Student: The target is a UBC core domain-containing protein from Pentapetalae, possibly just one domain of it. The site spans a few strands and nearby loops, and the binder is a nanobody. Both are numbered sequentially, without an antibody scheme.

Target: MDDGDDIYMRSWTGTIIGPHNSVHEGRIYQLKLFCDKDYPEKPPTVRFHSRVNMTCVNHETGVVEPKKFGILANWQREYTMEDILTQLKKEMAAPHNRKLVQPPEGTYF

Starting nanobody: QVQLQESGGGLVQAGGSLRLSCAASGSVSRIDSMGWYRQAPGKQREFVAISIGSENYYAGSVKGRFTISRDNAKNTVYLQMNSLEPEDTAVYYCNVLDRRDLYWGQGTQVTVSA

Predicted starting complex, target first:
């Protein structure tokens, strides 16, 4: 059962398989999405567990910075967790990310 | 809280086989993935295999030799390791991603002698 009254228990997880035509190809990326009481009016907080180098991801914490990632920056209440993961996967393949040097596979923030 | 208990490591001659197990217990919510990573002396931890939903994925270096499987009734993941070579020597860690968090086991030593 969802514990809607316990804001610290609204954590969700996601997995992205790194897209073709990028240095991320084939790597498994695991993420945490946290929905506080203001969701869905405000976007969830999104944080990578798996280390990744992407322009929108804070290098120290793994947090996807909303100002740097369009779906979070221009959040609409009808967007879903799946929409976020789909856009992150597309972002990995974008020209500004697809050749960035990556941390060793299997390392975590 | 989720607790992970790994077993099945040990010493084996090259060409041999081992089967690792990792059981998740405690307040386990729906498990999204269970997987295996390893760390050899002087190296970074590396991906070995992961089971996500009904799909299995393998590192290139172990594909064809290692097989991951799950027993969902027991919240247990297995790694069948065949045709072992000295370069497979490492501490093998299981991990589990449930709906709340990512959990790591303490590791089990696998040593492959020539």
């Amino acid at each position: 059962m969802d514990d809607g009254d316990d804001i610290y228990m609204r954590s969700w997880t996601g997995t992205i398989i790194g897209p073709h035509n990028s240095v991320h190809e084939g790597r498994i990326y695991q993420l945490k999405l946290f929905c506080d009481k203001d969701y869905p009016e405000k976007p969830p907080t999104v944080r990578f567990h798996s280390r990744v180098n992407m322009t929108c991801v804070n290098h120290e914490t793994g947090v996807v910075e909303p100002k740097k990632f369009g779906i979070l920056a221009n959040w609409q209440r009808e967007y879903t967790m799946e929409d976020i993961l789909t856009q992150l996967k597309k972002e990995m393949a974008a020209p500004h990310n697809r050749k960035l040097v990556q941390p060793p596979e299997g390392t975590y923030f | 809280q989720v607790q992970l208990q790994e077993s099945g490591g040990g010493l084996v001659q090259a060409g041999g086989s081992l089967r690792l197990s990792c059981a998740a217990s405690g307040s386990v919510s729906r498990i999204d993935s269970m997987g295996w990573y390893r760390q050899a002396p002087g190296k970074q931890r590396e991906f070995v295999a992961i089971s996500i939903g009904s799909e299995n994925y393998y590192a290139g270096s172990v594909k064809g030799r290692f097989t991951i499987s799950r027993d969902n009734a027991k919240n247990t993941v297995y790694l069948q390791m065949n045709s072992l070579e000295p370069e497979d020597t490492a501490v093998y860690y299981c991990n589990v991603l449930d709906r709340r968090d990512l959990y790591w086991g303490q590791g089990t030593q696998v040593t492959v002698s020539a």

How should I read the results?

Tutor: Every structure and binding outcome here is a computational estimate, and none has been measured. Each mutant is built on the current lead and compared with it.

Student: What do D32N, Y57I and L102S do together?

Tutor: This mutant underperforms badly in silico. Originally, binder Asp32 in CDR1 hydrogen-bonds to target Thr13, Tyr57 in CDR2 rests against target Ile17 and Ile28, and Leu102 in CDR3 meets target His49 and Tyr108. The mutant has no reliable pose, and no single substitution can be blamed.

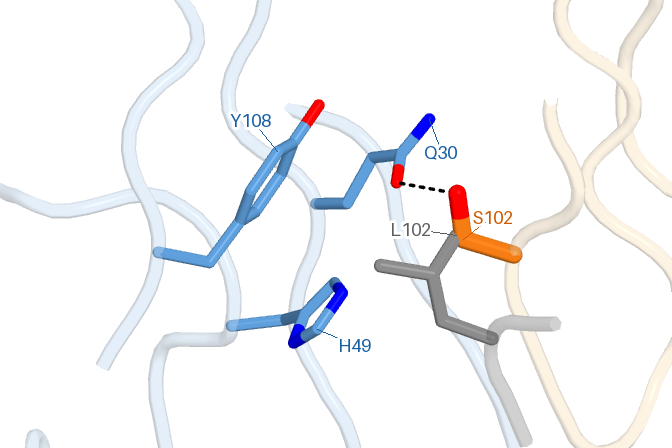
L102S near target Gln30, His49 and Tyr108, with the old side chain gray, the new one orange and target residues blue. The close-ups each come from a single predicted structure, whose polar contacts are dashed; the text goes by what most predictions agree on, which may be fewer bonds.

Student: And D32P?

Tutor: It is predicted to be advantageous and becomes the current lead. Binder Pro32 makes no steady target contact, and Ser33 loses its hydrogen bond to target Gln30. However, binder Arg99 gains a backbone hydrogen bond to target Thr13, and framework Gln44 now touches target Thr107. Proline restricts the backbone, so it may help indirectly by shaping CDR1.

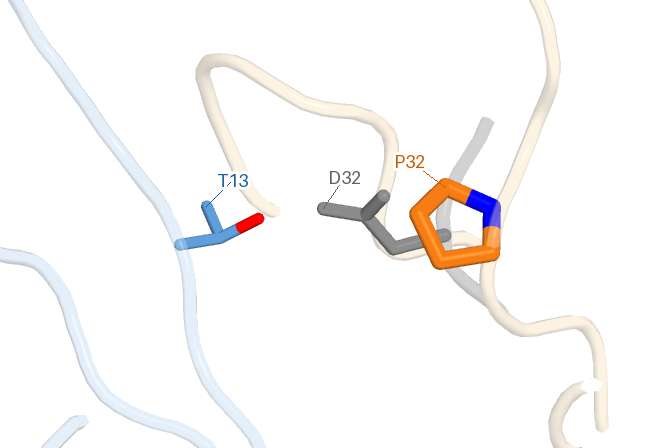
D32P beside target Thr13.

Student: What about S33T next door?

Tutor: The prediction is severely damaging. Binder Ser33 only grazes target Gln30, yet adding a methyl group leaves no dependable pose. That faint contact doesn't explain the loss.

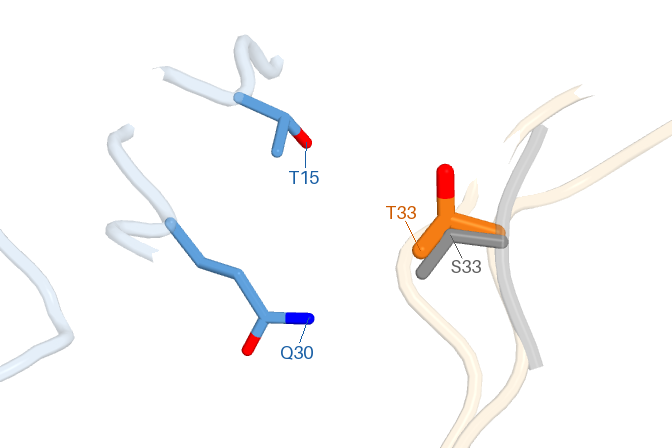
S33T, overlaid on the earlier pose, near target Thr15 and Gln30.

Student: How do I52R, Y57R and L97K fare?

Tutor: They fall far behind in silico. Binder Ile52 in CDR2 joins Tyr57 against target Ile28, while Leu97 in CDR3 lies on target Thr13 and Gln30. Three positive charges probably suit these uncharged surfaces poorly, though the model is too uncertain to show new contacts.

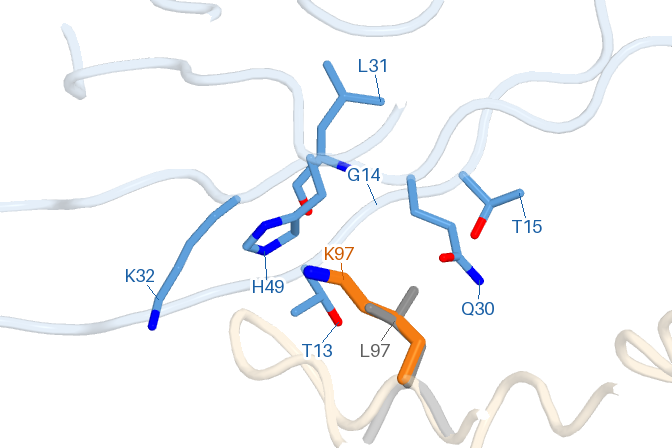
L97K, overlaid on the earlier pose, near target Thr13, Gln30 and Lys32.

Student: Suppose we combine Y57G, L97Y and L102V?

Tutor: That is predicted to be very damaging, with no convincing complex. Glycine removes the binder ring covering target Ile17 and Ile28, tyrosine adds bulk by target Thr13 and Gln30, and valine shortens the reach toward target Tyr108. Any of these could contribute.

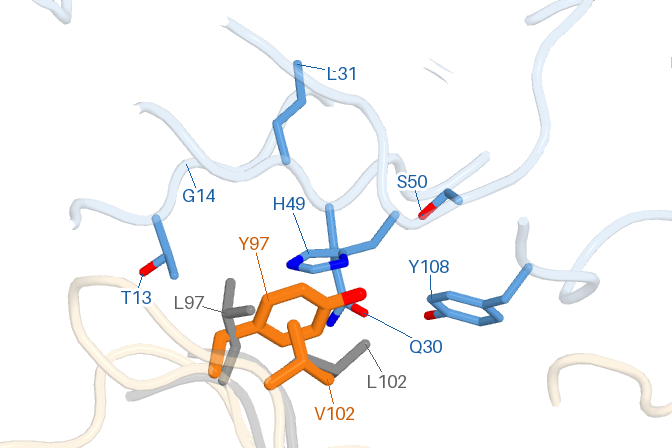
L97Y and L102V, overlaid on the earlier pose, near target Thr13, Gln30, His49 and Tyr108.

Student: What happens with I50V?

Tutor: It underperforms sharply in silico. Binder Ile50 in CDR2 presses against target Ile28, and with one carbon fewer the nanobody has no trustworthy placement. This hydrophobic contact may need isoleucine's full reach.

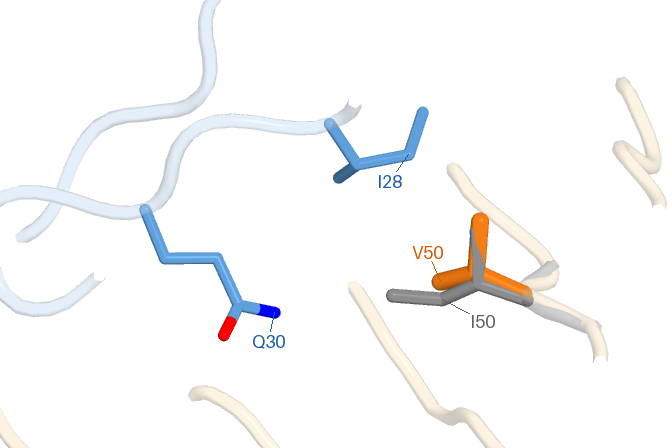
I50V, overlaid on the earlier pose, near target Ile28 and Gln30.

Student: And Y57S?

Tutor: This too is predicted to be highly damaging, and no clear pose emerges. Serine keeps a hydroxyl but cannot cover target Ile17 and Ile28 as binder Tyr57 does, suggesting that the ring is what matters.

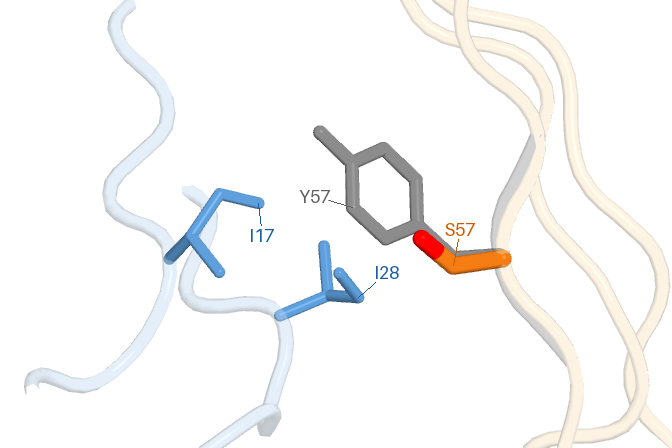
Y57S, overlaid on the earlier pose, near target Ile17 and Ile28.

Student: What does L102V do by itself?

Tutor: It underperforms in silico. Binder Val102 keeps target His49 but loses Tyr108, which binder Tyr37 also stops packing against. Binder Ile52 shifts from target Ile28 to Thr15, while binder Arg99 gains a salt bridge to target Asp6 and contact with Met9. Those gains apparently cannot repay the lost packing.

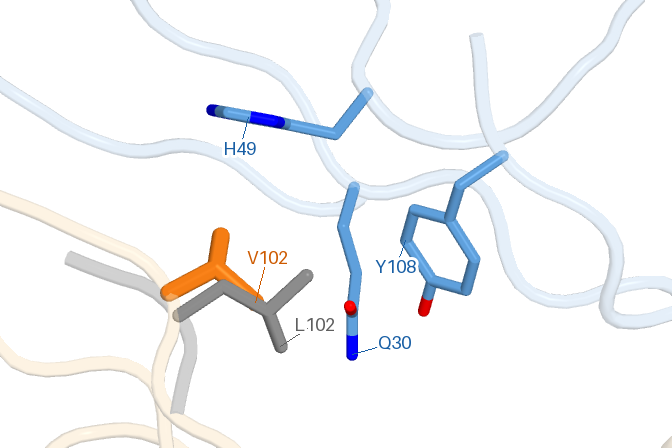
L102V near target Gln30, His49 and Tyr108.

Student: How about I52F, Y57N and R99K?

Tutor: The mutant trails far behind in silico, without a credible pose. Binder Arg99 holds target Thr13 through backbone hydrogen bonds, which lysine could in principle keep. Reshaping the binder's cover over target Ile17 and Ile28 is a plausible cause, but the effects cannot be separated.

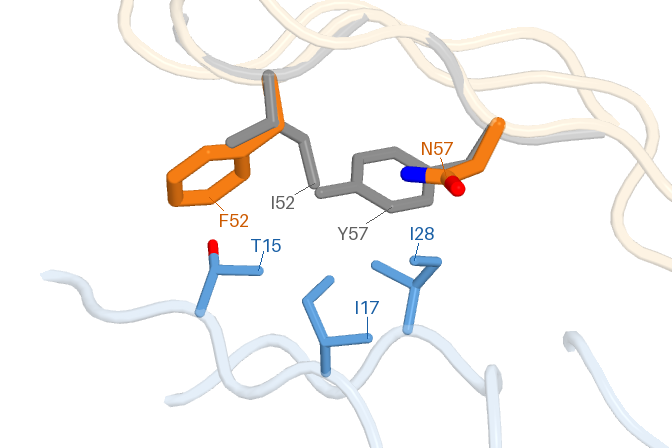
I52F and Y57N, overlaid on the earlier pose, near target Thr15, Ile17 and Ile28.

Student: What comes of S33A?

Tutor: Alanine is predicted to be strongly damaging and leaves the placement unresolved. Both a larger and a smaller replacement thus fare poorly, although binder Ser33 hardly reaches target Gln30. Serine may support the nanobody's own loop structure, but that is only an inference.

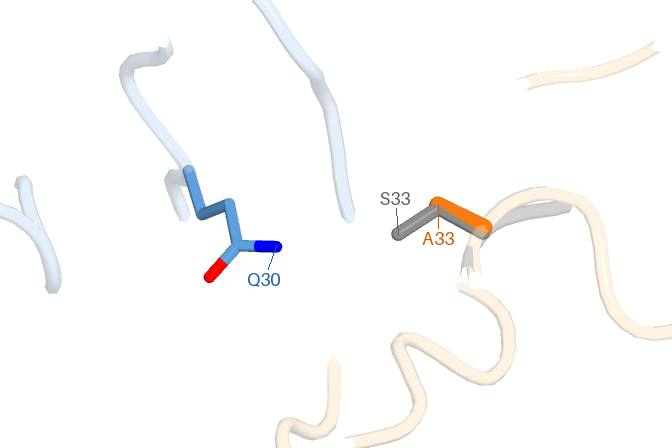
S33A, overlaid on the earlier pose, near target Gln30.

Student: And S54G with Y57F and L97M?

Tutor: This mutant outperforms in silico and becomes the current lead, keeping D32P. Binder position 54 in CDR2 has no steady target contact before or after. Binder Phe57 still covers target Ile17 and Ile28, so the hydroxyl seems dispensable, and flexible Met97 retains target Thr13 and Gln30. Binder Arg99 adds a salt bridge to target Asp6, packing with Met9 and a hydrogen bond to the Ser11 backbone. The credit belongs to the combination.

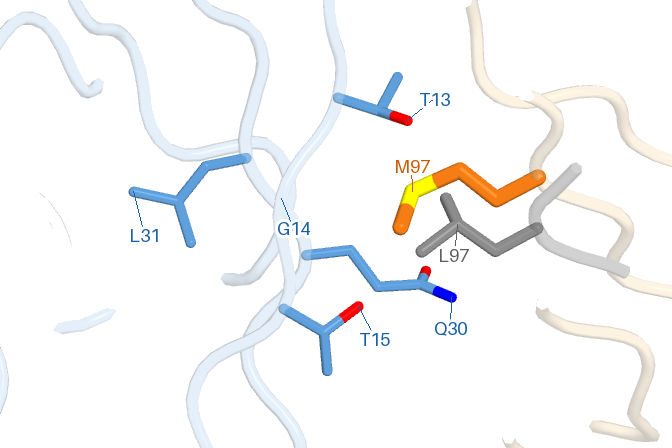
L97M near target Thr13, Thr15 and Gln30.

Student: What about I50W, D98P and D101N?

Tutor: Together they are predicted to be deeply damaging, with no settled pose. In the current lead, binder Ile50 touches target Ile28, Asp98 makes a backbone hydrogen bond with target Thr13, and Asp101 forms a salt bridge with target Lys32. Tryptophan may crowd the first contact and proline distort the second, while asparagine lacks the charge for the third.

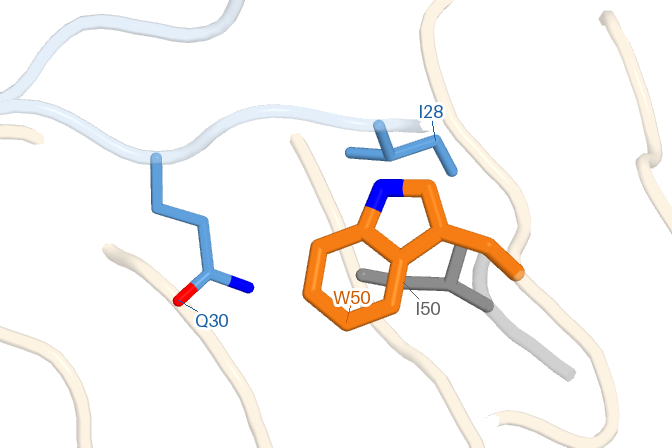
I50W near target Ile28 and Gln30.

Student: How do N95W, R99W and R100N compare?

Tutor: They underperform heavily in silico, and the docking becomes uncertain. Binder Asn95 in CDR3 hydrogen-bonds to target Gln30 and Tyr108, a polar spot that tryptophan may overfill. Binder Arg99 and Arg100 pair with target Asp6 and Asp5 respectively, and neither replacement can form a salt bridge.

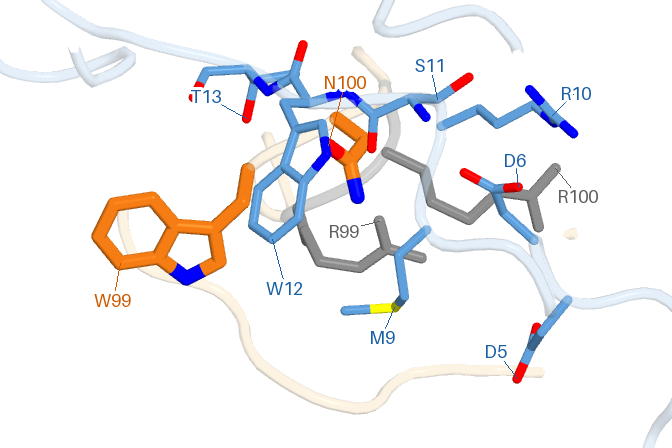
R99W and R100N, overlaid on the earlier pose, near target Asp5, Asp6, Met9 and Trp12.

Student: And M97A, R99Q and D101S?

Tutor: The predicted damage is large, and no reliable complex forms in the model. Alanine offers little packing against target Thr13 and Gln30, while the other substitutions remove the charges facing target Asp6 and Lys32. These losses may add up.

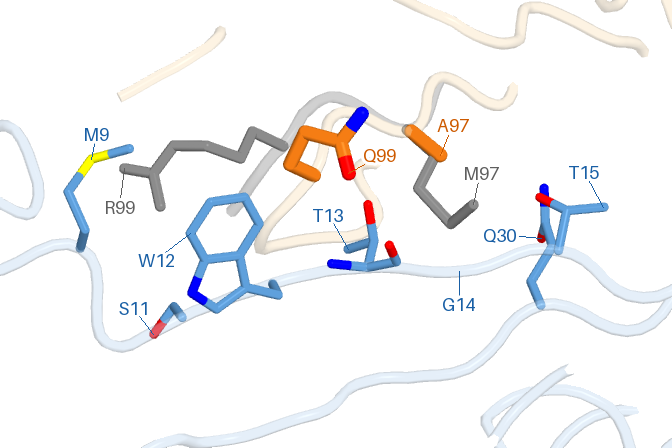
R99Q and M97A, overlaid on the earlier pose, near target Met9, Trp12, Thr13 and Gln30.

Student: What is the outcome for L102R?

Tutor: It underperforms by a wide margin in silico, with no well-defined pose. Binder Leu102 fits against the rings of target His49 and Tyr108. Given the valine result, this spot seems to prefer leucine's length and nonpolar shape to either a shorter or a charged side chain.

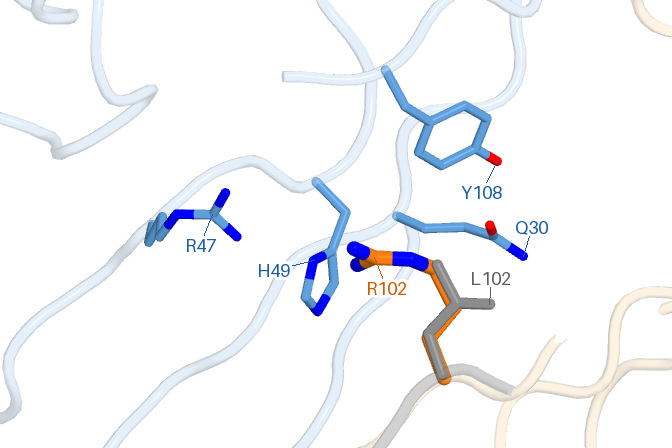
L102R, overlaid on the earlier pose, near target Arg47, His49 and Tyr108.

Student: What about I52L, M97L and R99E?

Tutor: They are predicted to be damaging. Binder Leu52 trades target Ile28 for Thr15 and Ile17, while Leu97 keeps methionine's partners. Binder Glu99 preserves the backbone bonds to target Thr13 but loses Asp6, Met9, Ser11 and Trp12. Binder Arg100 also lets go of target Asp5, Asp6 and Ser11. Repulsion from the acidic loop is a likely contributor, though the charge reversal is not isolated.

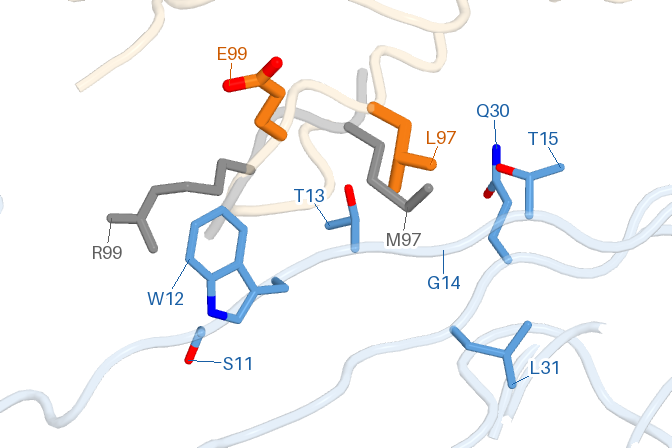
R99E and M97L near target Ser11, Trp12, Thr13 and Gln30.

Student: Which design comes out best overall?

Tutor: The one carrying D32P, S54G, Y57F and L97M. It far outperforms the starting nanobody in silico, and its interface is confidently predicted.

Final nanobody: QVQLQESGGGLVQAGGSLRLSCAASGSVSRIPSMGWYRQAPGKQREFVAISIGGENFYAGSVKGRFTISRDNAKNTVYLQMNSLEPEDTAVYYCNVMDRRDLYWGQGTQVTVSA

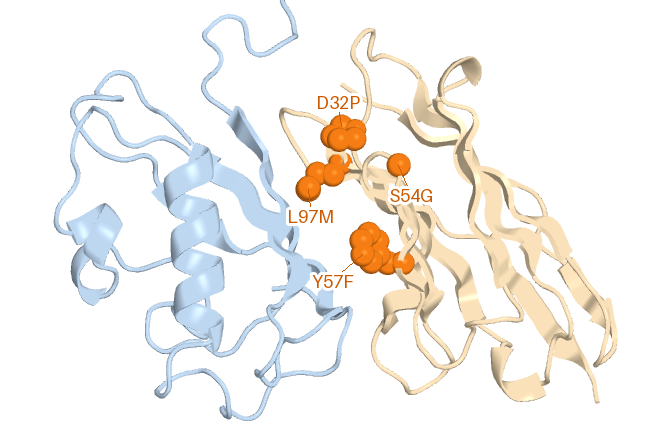
The final complex, with the target pale blue, the binder pale orange and the side chains that differ from the start as orange spheres.

Student: So what does this target want from a binder?

Tutor: The predictions favor close hydrophobic packing flanked by matched charges. Target Ile17 and Ile28 suit a patch made of binder Ile50, Ile52 and an aromatic ring at 57. Target Tyr108 gathers binder Leu102 and framework Tyr37 and Trp104, with a hydrogen bond from binder Asn95. Target Thr13 and Gln30 accept methionine or leucine at binder position 97, and Thr13 also bonds with the CDR3 backbone.

Binder Arg99 and Arg100 complement target Asp6 and Asp5, and binder Asp101 complements target Lys32, though these binder residues are only changed in combinations. In CDR1, the predictions favor Pro32 and Ser33 despite little direct contact. They argue against shortening the packing side chains, putting charges on the hydrophobic patches, or removing the positive charges that face the target's acidic loop.